Client: The target is a fibronectin type-III domain-containing protein from Cytophagales.

Target sequence: MKSWAIMLVWCCLSVMGCDTDEAEFPELIAGNAQQLGTTSVVLEAEIKETGSVRPIRYGFLWSTSAGIQIFNAPNKLDLGETSEKRKYSVRIESLVSGTQYFVRAFAANQDYSKIYYSNEITFTTLN

Starting minibinder sequence: SIRERIRNMLKFMIMIYRGKNKDEVKRLLDEILRGDLKDPDRALRILRRVRELVDEDDEVTEEAKEFLRELIELIEKKVRELKEEMEQ

In silico complex, binder last:
């Protein structure tokens, strides 16, 4: 029993070491819209992984059209740089009431030559 | 290289710019790209003019203007770093 447990711990440690060192690219999750108003919303996201090239730039994109990419979103917010995983949020104002919006969080390398996206979320402002 | 990073950011700005001044902004940024940053001071003067065109473009939302201003500032910082490197 004790030698069996030691062997299992050994195998797990080896796998965990390799997995923790192998996140090559940023990974982001966008949360659901919060504090939704007629002209405002709180957006939330998490950088689950920064990737191997740091620091990364990060922020949000939003549009009234789905299929958001950084080049087609009319609204873009860059929140700066980070070298660490983090959760972040921002309050967006001056939205149009009664209007459906689509949102993605993004990360980028420092020269914007590579862009990474979260899942796309949607919300509709109140009337 | 620092030149490659500057070129990438210039191309990115051309790609994302949407507004009434799009064609003039593209022309100015292409002038920096064509010059291959041999004259960083000229590049900085051109970027100052681009900032003016962003500020006056009433077809660009205020949020988009803020993004473009941040991008211009990042490019200017890198151009100044290149200038310092070239003076050594």
């Amino acid at each position: 029993m004790k030698s069996w447990a030691i062997m299992l711990v050994w195998c797990c440690l080896s796998v965990m070491g390799c997995d923790t060192d192998e996140a090559e690219f940023p990974e982001l999750i966008a949360g659901n819209a919060q504090q939704l108003g007629t002209t405002s919303v709180v957006l939330e996201a998490e950088i689950k992984e920064t990737g191997s090239v740091r620091p990364i730039r990060y922020g949000f994109l939003w549009s009234t059209s789905a299929g958001i990419q950084i080049f087609n979103a009319p609204n873009k917010l860059d929140l700066g740089e980070t070298s660490e995983k983090r959760k972040y949020s921002v309050r967006i104002e001056s939205l149009v009431s009664g209007t459906q919006y689509f949102v993605r969080a993004f990360a980028a390398n420092q020269d914007y030559s590579k862009i990474y996206y979260s899942n796309e979320i949607t919300f509709t402002t109140l009337n | 290289s620092i030149r490659e990073r500057i070129r990438n950011m210039l191309k990115f700005m051309i790609m994302i710019y949407r507004g009434k001044n799009k064609d003039e902004v593209k022309r100015l940024l292409d002038e920096i790209l064509r010059g291959d940053l041999k004259d960083p001071d000229r590049a900085l003067r051109i970027l100052r003019r681009v900032r003016e065109l962003v500020d006056e473009d009433d077809e660009v939302t205020e949020e988009a203007k803020e993004f473009l201003r941040e991008l211009i500032e990042l490019i200017e910082k890198k151009v100044r770093e290149l200038k310092e490197e070239m003076e050594q």

Consultant: Every structure and binding outcome here is a computed prediction, and nothing is measured.

Client: Before I put the binder replacement F12Y on the order sheet, does it hurt binding?

Consultant: Yes, predicted binding suffers. F12, in the binder's first helix, rests against target I70 and Y112, and the tyrosine variant cannot be placed reliably. The added hydroxyl may be unwelcome in that greasy patch.

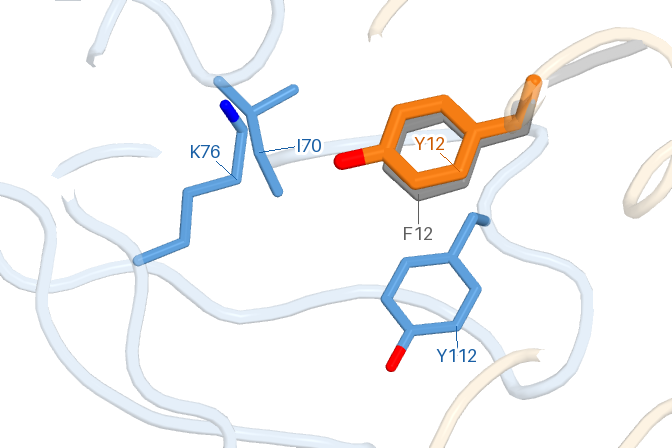
F12Y overlaid on the earlier pose, with the old side chain gray, the new one orange and target I70, K76 and Y112 blue. Each close-up shows one of several predicted models, with close polar atoms joined by dashes; the discussion ignores those that don't recur across predictions.

Client: Does N8K do anything to binding at all?

Consultant: Yes, it is predicted to weaken it. Binder N8, in helix 1, hydrogen-bonds to target D111 and touches S113. Lysine might seem a good partner for aspartate, but the binding mode becomes uncertain, suggesting that the short amide's fit matters more than charge.

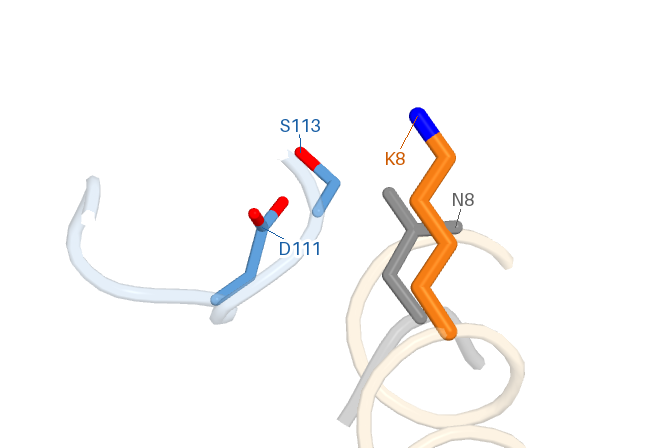
N8K beside target D111 and S113.

Client: Explain what I16E does to binding.

Consultant: It impairs modelled binding. Binder I16, also in helix 1, lies against target F71 and K76. Glutamate gives no dependable pose, perhaps because a charge beside the aromatic ring costs more than pairing with lysine could repay.

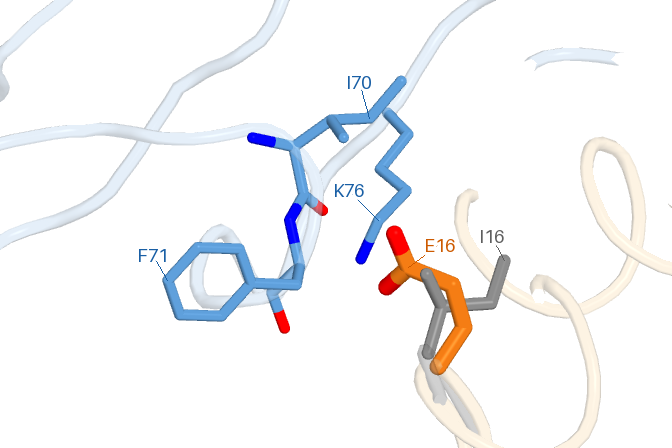
I16E overlaid on the earlier pose, near target I70, F71 and K76.

Client: Tell me whether E63D affects how the binder binds.

Consultant: It doesn't appear to in the predictions, so the starting design remains the current lead. Binder E63, in helix 4, leans on target W62. Aspartate keeps the charge on a shorter chain, but its placement is too uncertain to interpret.

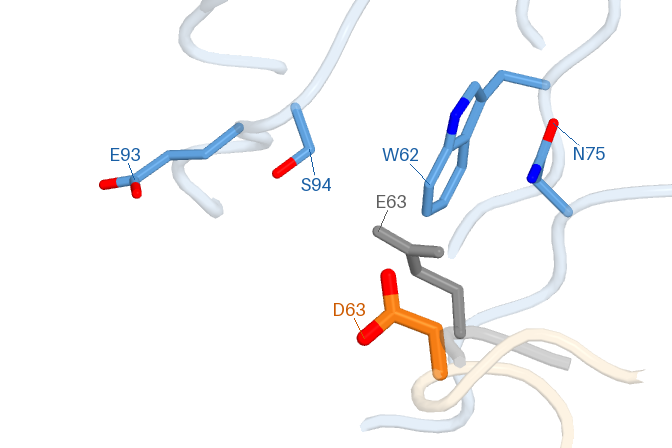
E63D with target W62, N75, E93 and S94.

Client: Would one anticipate F67H binding less well than the current lead?

Consultant: Yes, weaker binding is predicted. Binder F67, in helix 4, nestles among target K76, L77, D78 and Y112. Histidine leaves the pose in doubt, and its smaller, more polar ring probably covers that surface less well.

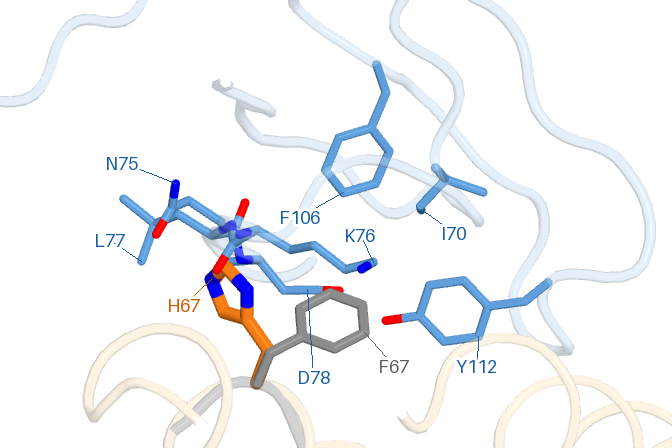
F67H overlaid on the earlier pose, among target residues including K76, L77, D78 and Y112.

Client: If N8G were adopted, would it be worth keeping?

Consultant: No, computed binding declines, and no trustworthy pose emerges. Glycine has no side chain to meet target D111 and S113, and it may loosen the helix. With lysine also worse, the asparagine itself seems to matter.

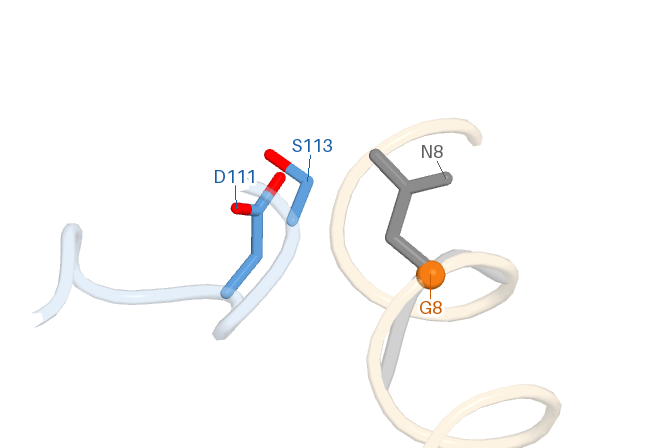
N8G overlaid on the earlier pose, beside target D111 and S113.

Client: Before I order L74E, does it hurt binding?

Consultant: No, it is predicted to be essentially neutral, and it is not carried forward. Binder L74, in helix 4, touches target R57, whereas the glutamate forms a salt bridge with target K76. The binder sits differently, so this is not simply a bond added to the old interface.

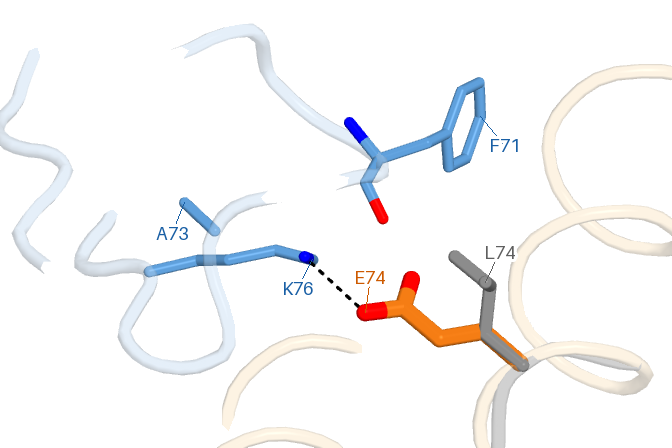
L74E with the old binder overlaid on the new pose, near target F71, A73 and K76.

Client: Does L74R do anything to binding?

Consultant: Yes, it weakens predicted binding. The leucine's contact with target R57 gives way to an uncertain pose. Repulsion between the two arginines is a plausible cause, as is losing leucine's shape.

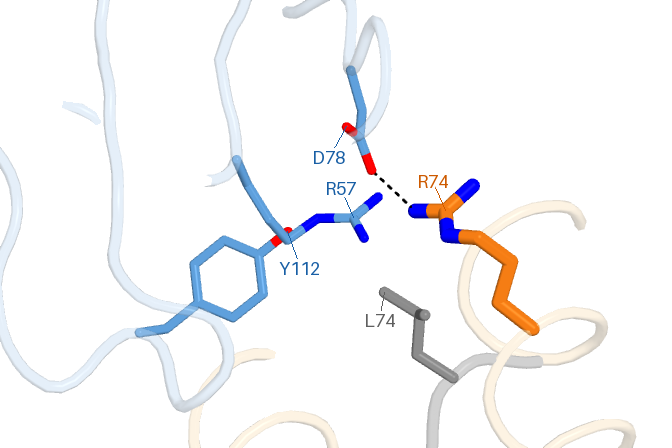
L74R with target R57, D78 and Y112.

Client: Explain what M9R does to binding.

Consultant: It is expected to impair it. Binder M9, in helix 1, rests against target D111, and arginine yields no reliable arrangement. As at binder position 8, offering that aspartate a positive charge does not seem to make up for the original fit.

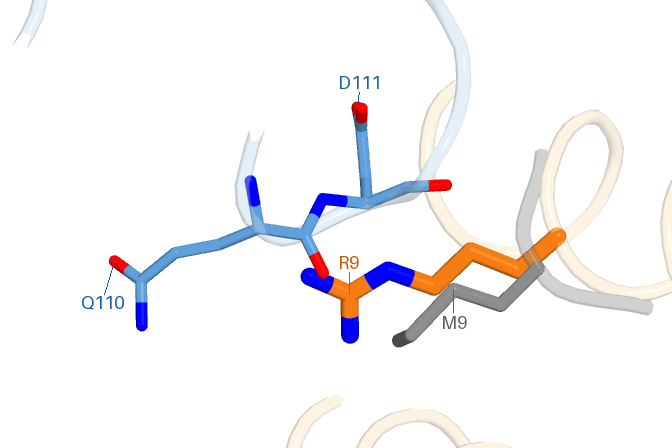
M9R near target Q110 and D111.

Client: Tell me whether R18Q affects binding.

Consultant: It seems to: predicted binding improves greatly, and this becomes the current lead. In a binder loop, glutamine hydrogen-bonds to the backbone of target F71 just as arginine does, while binder F12 gains contact with F71. The shorter, neutral side chain may let the helix settle better, though the contacts hardly explain so large a gain.

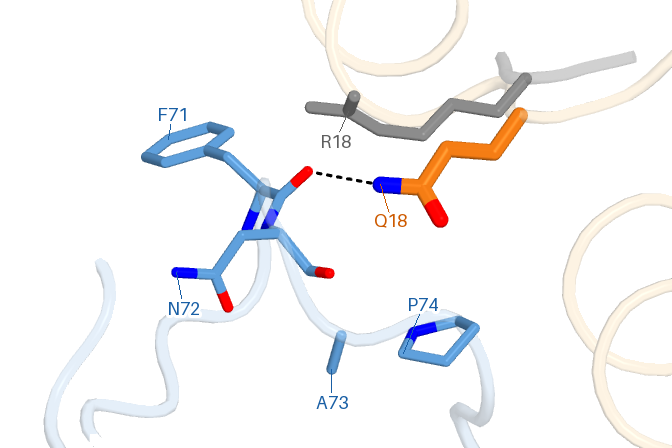
R18Q beside target F71, N72, A73 and P74.

Client: Would one anticipate L74Y binding less well than the current lead?

Consultant: Yes, far weaker binding is predicted. Leucine still touches target R57 in the current lead, but with tyrosine the binder has no convincing placement. The rigid, bulky ring may not fit there.

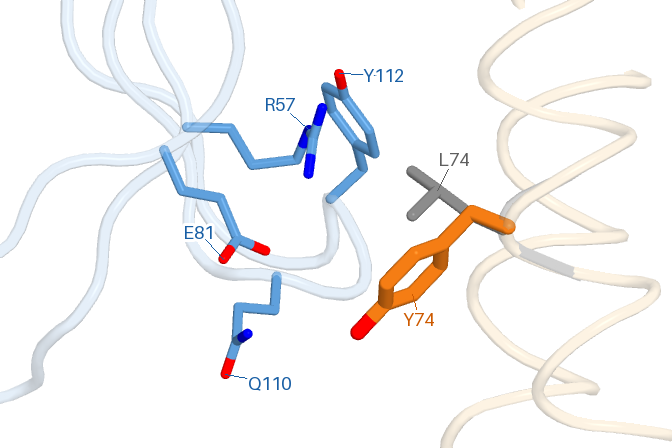
L74Y overlaid on the earlier pose, near target R57, E81, Q110 and Y112.

Client: If E70S were adopted, would it be worth keeping?

Consultant: Not especially; modelled binding barely changes, so E70 stays. Either side chain at this position in binder helix 4 only grazes target D78, which suggests little is at stake.

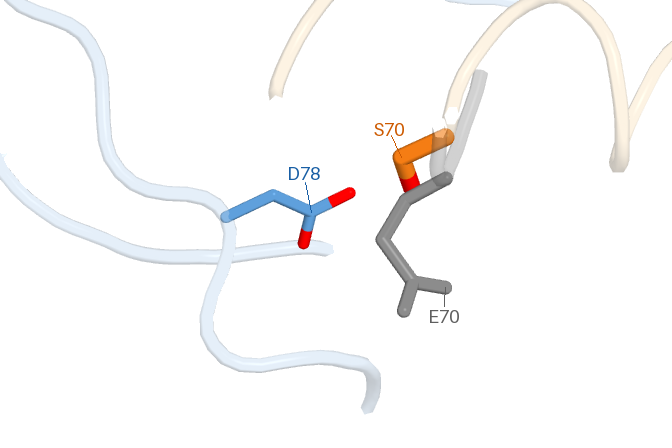
E70S near target D78.

Client: Before T61S goes on the order sheet, does it hurt binding?

Consultant: No, this step is essentially neutral in the predictions, and T61 stays. Threonine and serine in this binder loop both just brush target P74 and N75, so the methyl group seems to add little at this stage.

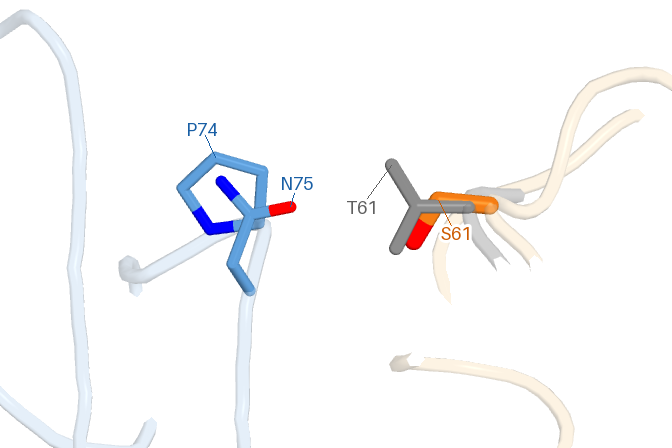
T61S near target P74 and N75.

Client: Does A64N do anything to binding at all?

Consultant: Yes, it strengthens predicted binding and joins R18Q in the current lead. Binder A64, in helix 4, scarcely reaches target P74, whereas asparagine hydrogen-bonds to target K76. The amide apparently spans a gap and supplies a polar partner that alanine cannot.

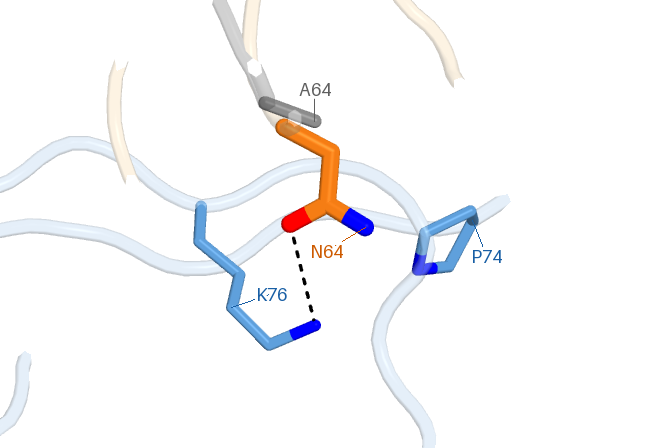
A64N beside target P74 and K76.

Client: Explain what E63Y does to binding.

Consultant: It greatly enhances computed binding, and the current lead takes it up. Before this step, binder E63 touches target W62 and hydrogen-bonds to S94. Tyrosine lies against target W62, L77 and I92 and bonds instead to the backbone of E93. Its ring likely suits those hydrophobic strand residues while its hydroxyl remains available for polar contact, a combination neither acidic residue offers. Nearby, binder T61 gains a hydrogen bond to target N75, and binder N64 gains one to the target A73 backbone, along with contact with N75.

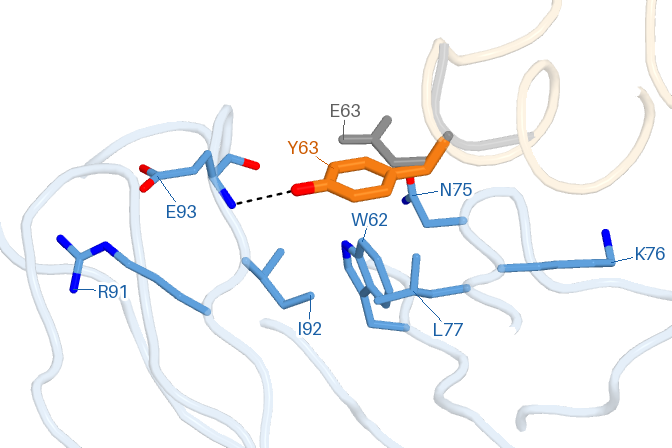
E63Y among target residues including W62, L77, I92 and E93.

Client: Tell me whether N64E affects binding.

Consultant: It seems to: predicted binding weakens sharply, so N64 stays. That binder asparagine now hydrogen-bonds to the backbone of target A73, P74 and K76 and fits against N75. Glutamate leaves the pose unresolved. It is longer and charged, and its side chain cannot donate hydrogen bonds, which probably breaks this network.

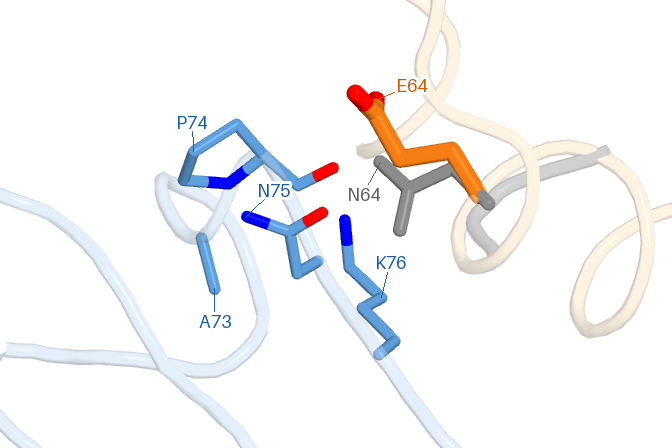
N64E overlaid on the earlier pose, beside target A73, P74, N75 and K76.

Client: Would one anticipate I16T binding less well than the current lead?

Consultant: No, comparable binding is expected, and the replacement is not kept. Isoleucine contacts target F71 and K76; threonine stays against F71 and hydrogen-bonds to K76 and the backbone of I70. Meanwhile, binder Q18 loses its bond to the target F71 backbone and comes to rest on N72. The gains and losses may cancel.

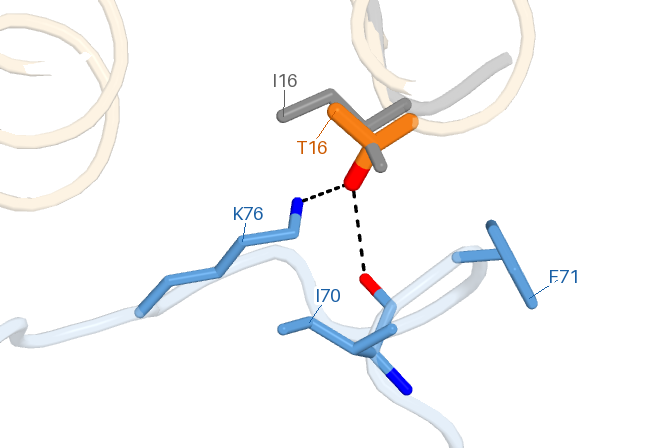
I16T with target I70, F71 and K76.

Client: Which design comes out best overall?

Consultant: The one carrying R18Q, A64N and E63Y. It is predicted to bind far better than the start, with a confidently modelled interface.

Final sequence: SIRERIRNMLKFMIMIYQGKNKDEVKRLLDEILRGDLKDPDRALRILRRVRELVDEDDEVTEYNKEFLRELIELIEKKVRELKEEMEQ

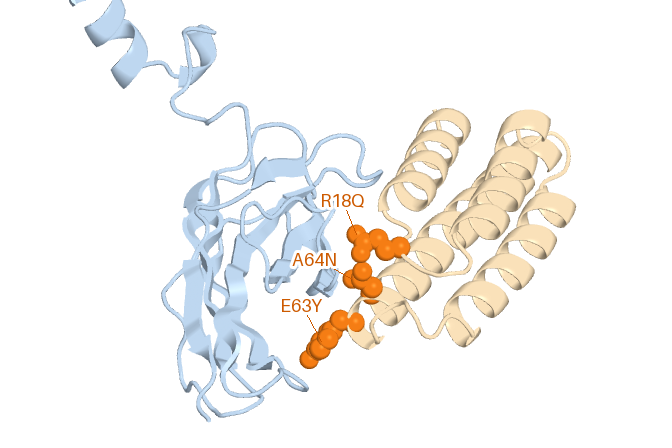
The whole final complex, with the target pale blue, the binder pale orange and side chains that differ from the start as orange spheres.

Client: What does this target want from a binder?

Consultant: The predictions favor hydrophobic contact supported by neutral side chains that hydrogen-bond to the target's backbone. On binder helix 4, that means tyrosine at 63 against target W62, L77 and I92, asparagine at 64 along target A73 to K76, and phenylalanine at 67 against target K76, D78 and Y112. Leucine at binder 74 suits target R57 better than arginine or tyrosine does, while glutamate is comparable in a different pose.

Around target I70 and F71, they favor phenylalanine at binder 12, uncharged isoleucine or threonine at 16, and glutamine at 18. Beside target D111, they favor keeping binder N8 and M9. Binder positions 61 and 70 tolerate serine, although that result for 61 predates its hydrogen bonds to the target.

The predictions argue against adding a charge merely because an opposite one is nearby, since N8K, M9R, I16E and N64E all weaken modelled binding. They also disfavor glycine at binder 8 and more polar rings in place of the phenylalanines at 12 and 67.